# Interface edits in a nanobody against a ComF family protein

The target is a ComF family protein from Oceanospirillaceae, or possibly one domain of it. The site is a patch of helices and loops, modelled in complex with a 112-residue nanobody (VHH). All structures and binding effects described here are computed predictions rather than measurements.

Target sequence: MICGRCLKKPPAFDNCSAAFAYRFPLDQLIPRIKYRDSPADLGWLAEAMALELRGTSLPDVLIPVPLAPARLRRRGYNQAELLAARLGRHFSIPLDRHSLTKPRDTRHQMALAGAERRRNLKDAFRWEGTSYRHIALVDDVMTTGTTVNVIAALLKKSGIERVDVWVLARTPEPGD

Starting nanobody: EVQLVESGGGLVQAGGSLRLSCVASGITLENRLNAWYRQPPGNERDWVATIYKDKTEYADSVKGRFTVSRDNAKNTLYLQMNSLEPEDTATYYCWDLRKQIWGQGTLVTVSS

Numbering is sequential along each chain, not by an antibody scheme. The site includes the target's hydrophobic Phe20, Phe24, Pro25, Leu26, Leu29, Trp44 and Leu45, along with its acidic Asp37, Glu47 and Glu52. Each design is made from and compared with the working design, the best so far, which is initially the starting nanobody.

## CDR3 and neighbouring CDR positions

Design 1 combines L33V in CDR1 with W95H in CDR3, and predicted binding is greatly reduced. Originally, binder Leu33 rests against target Trp44 and binder Trp95 against target Pro25. The variant cannot be placed reliably. Both replacements offer less hydrophobic surface, a plausible cause, though their effects cannot be separated.

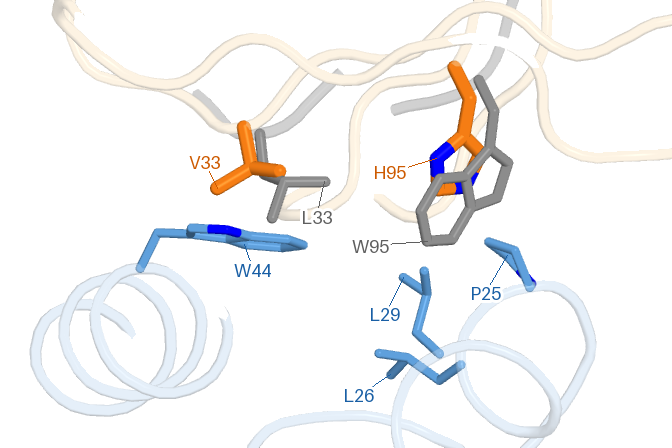
W95H and L33V near target Pro25, Leu26, Leu29 and Trp44, with old side chains gray, new ones orange and target residues blue. Throughout, dashed lines are the polar contacts of just the one model drawn; the text counts only contacts that most of the models share.

Design 2, with Y52R and E57K in CDR2 and L97E in CDR3, is predicted to bind far worse. Before editing, binder Tyr52 lies against target Trp44 and hydrogen-bonds to target Glu47, binder Glu57 pairs with target Arg36, and binder Leu97 contacts target Phe20 and Leu26. No dependable pose emerges. Burying a carboxylate among hydrophobic residues is one possible cost.

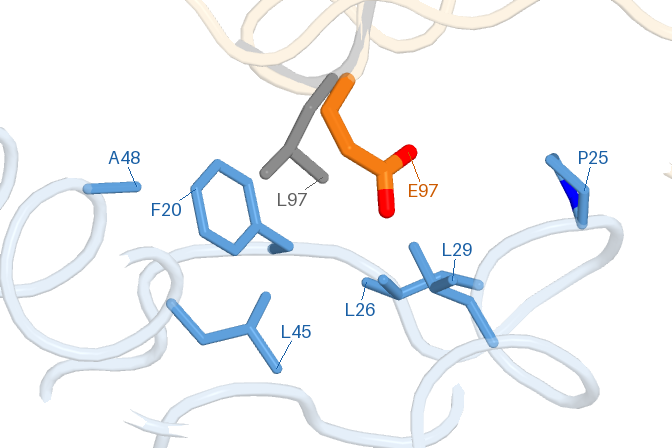
L97E, overlaid on the earlier pose, near target Phe20, Leu26 and Leu45.

Design 3 carries E57I and L97F and underperforms in silico. Isoleucine cannot keep the salt bridge to target Arg36, and phenylalanine may crowd the space beside target Phe20 and Leu26. With the binder's placement uncertain, both explanations remain inferences.

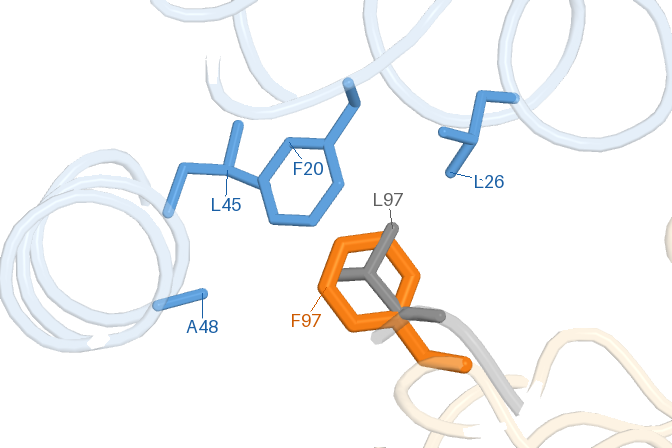
L97F among target Phe20, Leu26, Leu45 and Ala48.

In design 4, the single CDR3 edit Q100F is expected to hurt binding severely. Binder Gln100 sits against target Phe20 and Ala21 and hydrogen-bonds to the latter's backbone. The new contacts are unresolved, but a phenyl ring cannot make that bond, suggesting that polar fit matters more here than added hydrophobic surface.

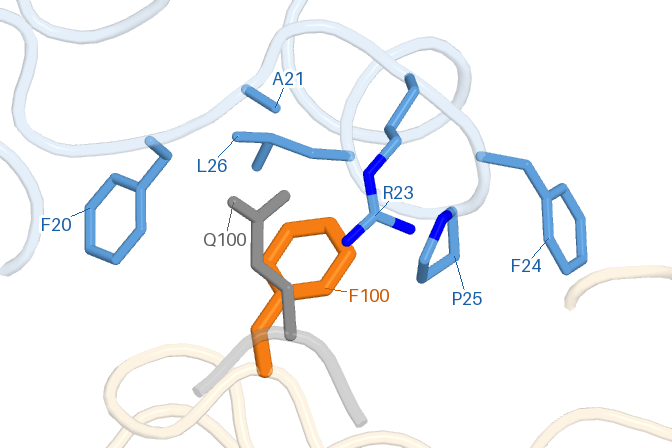
Q100F beside target Phe20, Ala21, Arg23 and Phe24.

Design 5 introduces L33I, L97F and Q100N, and predicted binding is sharply reduced. The original side chains contact target Trp44, Phe20, Leu26 and Ala21, whereas the variant has no reliable placement. Asparagine keeps the amide but may be too short to reach the target backbone, and the other edits may also contribute.

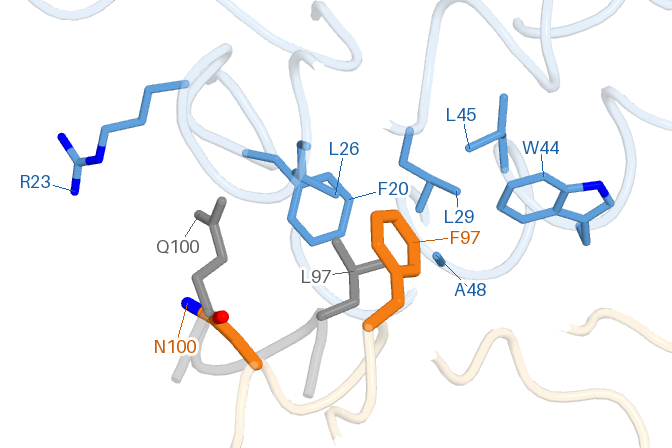
L97F and Q100N near target Phe20, Arg23, Leu26 and Trp44.

Design 6 pairs Y58F in CDR2 with L97N and underperforms by a wide margin in silico. Its pose is uncertain. Binder Tyr58 has no persistent target contact to lose, so the likelier cause is a polar amide replacing leucine against target Phe20 and Leu26.

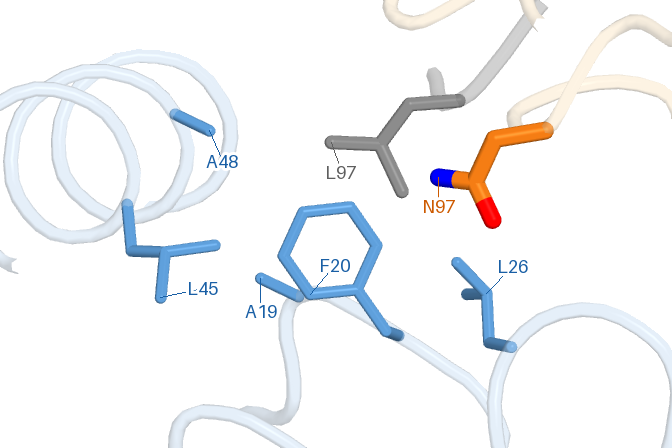
L97N near target Phe20, Leu26, Leu45 and Ala48.

## CDR1 and the surface around target Trp44

Design 7, with L33F in CDR1 and K53N and D54G in CDR2, is predicted to bind better. Binder Phe33 keeps leucine's contact with target Trp44 and also reaches target Leu29. Binder Asn53 gives up a salt bridge to target Glu47, while position 54 makes no lasting contact in either form. The larger ring may fill the hydrophobic surface better, but its effect is not isolated. All three edits enter the working design.

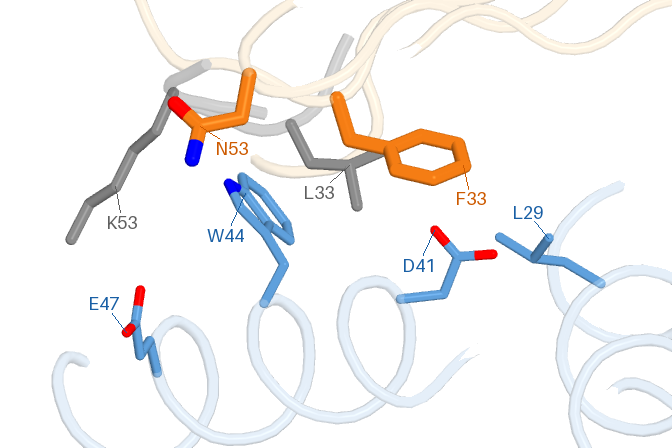
L33F and K53N with target Leu29, Asp41, Trp44 and Glu47.

Design 8 makes the CDR1 edit R32D, and predicted binding is improved. Neither side chain touches the target consistently, so contacts do not explain the gain. The edit is carried forward.

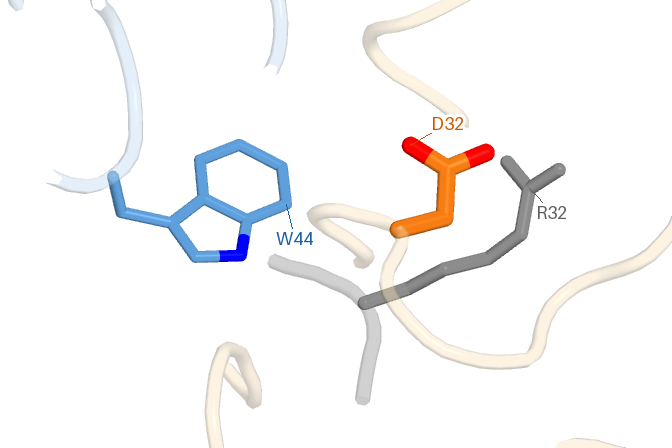
R32D shown with target Trp44.

In design 9, the CDR3 edits L97F and R98Y are expected to hurt binding greatly. In the working design, binder Leu97 nestles among target Phe20, Leu26 and Trp44, while binder Arg98 only grazes target Phe20, Leu51 and Glu52. The variant yields no trustworthy pose, perhaps because the rings are too bulky for this surface.

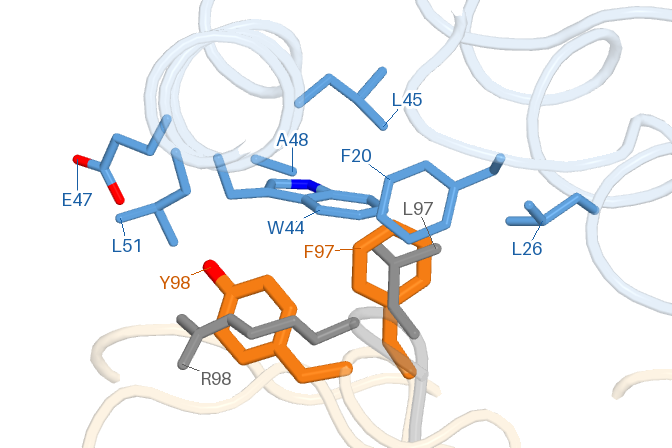
L97F and R98Y near target Phe20, Leu26, Trp44 and Leu51.

## CDR2 and the charged rim

Design 10 combines D32R with K55R and E57D in CDR2 and underperforms in silico. Binder Arg55 gains a salt bridge to target Asp41, where lysine had no steady partner. Binder Asp57 pairs with target Arg36, whereas glutamate lay near the like-charged target Asp41. These favorable-looking contacts do not explain the loss. Binder position 32 stays out of contact, but undoing design 8 may outweigh them.

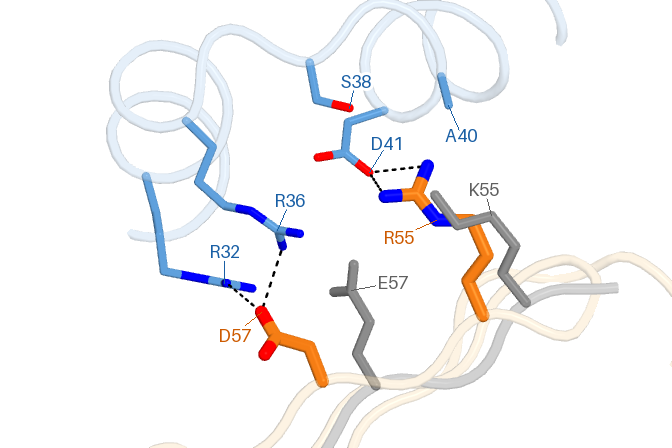
E57D and K55R near target Arg32, Arg36 and Asp41.

Design 11 carries K55S alone, and predicted binding is essentially unchanged. Binder Lys55 has no stable contact here, and serine merely brushes target Asp41, so little seems at stake. Framework Tyr37 gains a hydrogen bond to target Gln28 and framework Trp47 meets target Arg32, without net benefit. The edit is not kept.

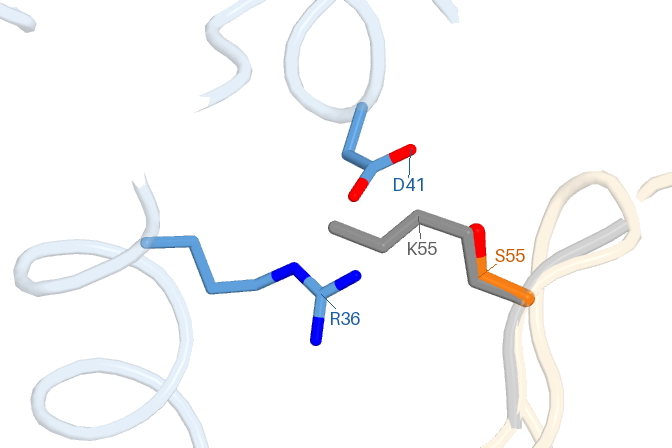
K55S near target Arg36 and Asp41, with the old binder overlaid on the new pose.

Design 12, with D32L and N53K, outperforms the working design in silico. Binder Leu32, like the aspartate it replaces, makes no steady contact, but binder Lys53 restores the salt bridge to target Glu47. Binder Phe33 also gains target Leu45, binder Thr50 meets target Trp44, and binder Tyr52 hydrogen-bonds to target Glu47. The charge pair may help seat CDR2 against the helix. Both edits are kept.

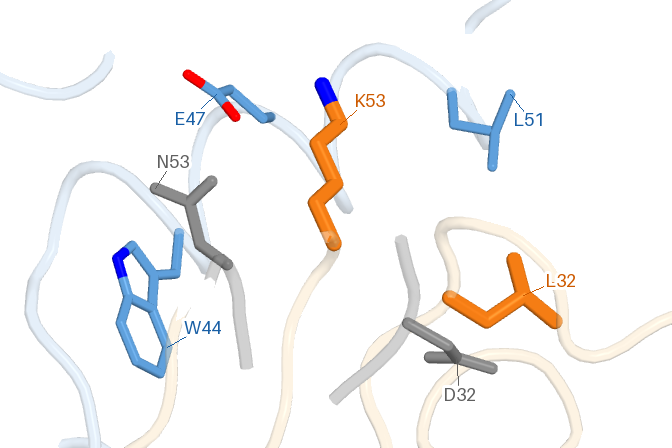
N53K and D32L with target Trp44, Glu47 and Leu51.

Design 13 applies K53N alone and is predicted to bind worse. The salt bridge to target Glu47 disappears, as does binder Tyr52's hydrogen bond to it. Binder Phe33 loses target Leu45, and binder Lys55 loses target Trp44. This isolates the benefit of Lys53 and suggests that design 7 improves despite its asparagine.

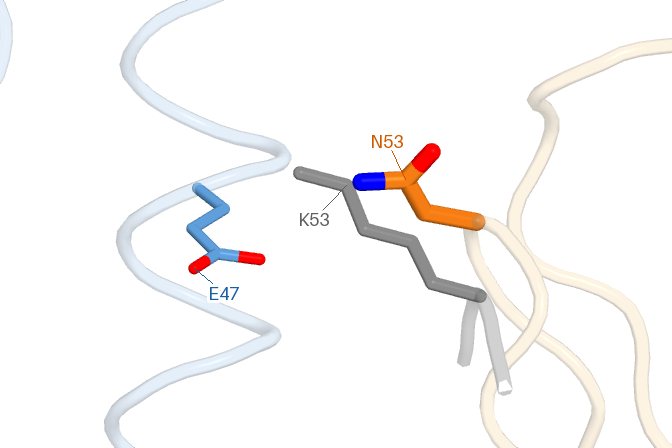
K53N beside target Glu47.

Design 14 edits all three CDRs with F33N, T50A and L97F, and predicted binding is greatly reduced. Binder Phe33 had covered target Leu29, Ala40, Trp44 and Leu45. Binder Thr50 had touched target Trp44 and hydrogen-bonded to the target's Pro39 backbone. No reliable pose remains. Losing the ring, losing the hydroxyl and crowding target Phe20 and Leu26 could each contribute.

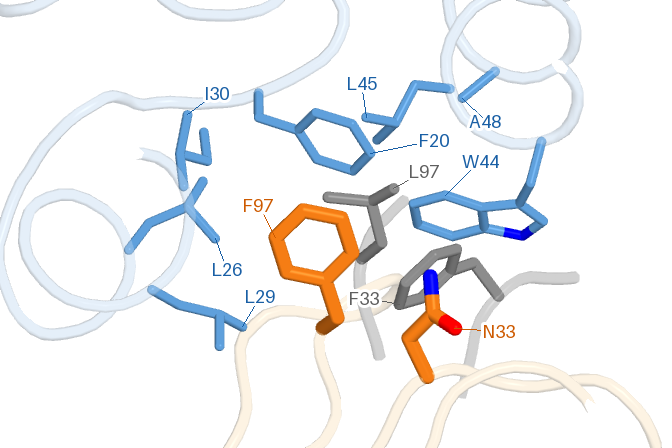
L97F and F33N among target Phe20, Leu26, Leu29, Trp44 and Leu45.

In design 15, K55S on the current working design is expected to hurt binding. Unlike before design 11, binder Lys55 now lies against target Trp44, and serine loses that contact, which may explain the differing outcomes. Binder Phe33, Thr50 and Tyr52 also lose packing. New contacts from binder Glu57 to target Arg36 and binder Leu97 to target Trp44 apparently fail to compensate.

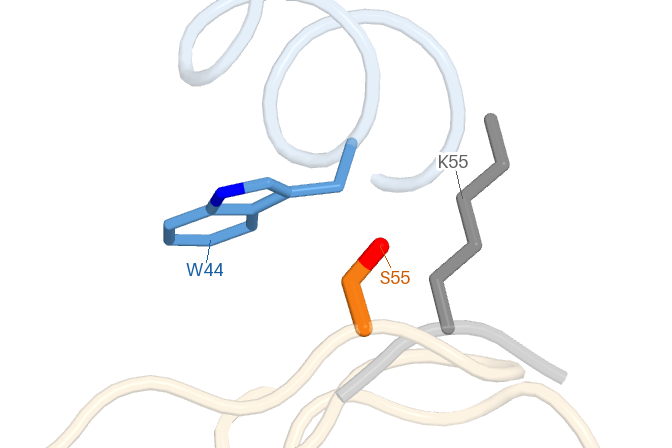
K55S beside target Trp44.

Design 16 pairs K53N with E57L and is predicted to bind far worse. The pose shifts: binder position 53 trades its salt bridge with target Glu47 for a backbone hydrogen bond to target Asp37 and contact with target Ser38. Binder position 57 moves from target Trp44 to target Arg32. Despite new contacts elsewhere, binder Thr50 leaves target Trp44 and binder Tyr52 leaves target Glu47, suggesting that CDR2's hold on this helix is hard to replace.

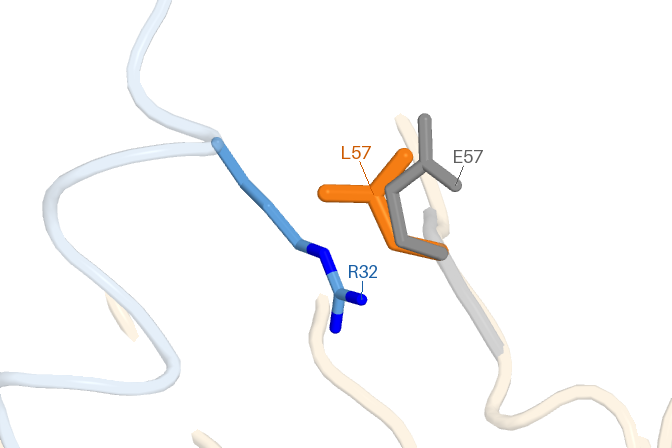
E57L near target Arg32, with the old binder overlaid on the new pose.

## The whole interface

Design 12 is the best overall. It differs from the start by R32L, L33F and D54G, has a confidently modelled interface and is predicted to bind far better than the starting nanobody.

Final nanobody: EVQLVESGGGLVQAGGSLRLSCVASGITLENLFNAWYRQPPGNERDWVATIYKGKTEYADSVKGRFTVSRDNAKNTLYLQMNSLEPEDTATYYCWDLRKQIWGQGTLVTVSS

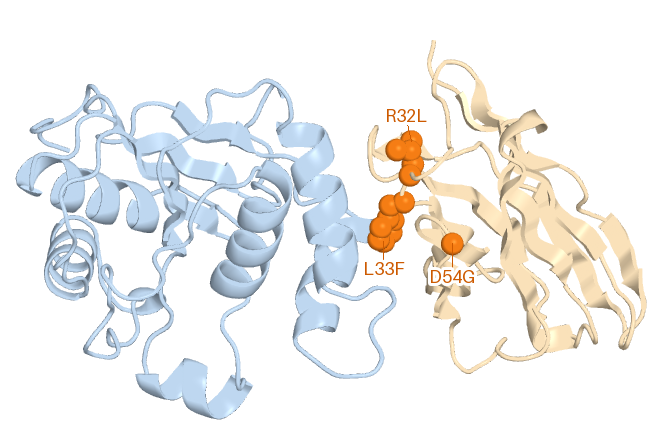
The final complex, with the target pale blue, the binder pale orange and side chains differing from the start as orange spheres.

The predictions favor closely fitted hydrophobic side chains at the centre: binder Phe33 against target Leu29, Trp44 and Leu45, and binder Leu97 against target Phe20 and Leu26. Binder Tyr37, Arg45, Trp95 and Trp102 together cover target Phe24 and Pro25, although none is tested alone.

Around that centre, they favor binder Lys53 and Tyr52 as polar partners for target Glu47, binder Gln100 and Thr50 for hydrogen bonds to the target backbone, and a long side chain at binder position 55 when it can reach target Trp44.

They disfavor arginine at binder position 32 and phenylalanine at 100. Every design with a smaller residue at binder position 33, or an aromatic, polar or charged one at 97, also underperforms in silico, though always alongside other edits. Extra salt bridges at the rim do not guarantee better predicted binding.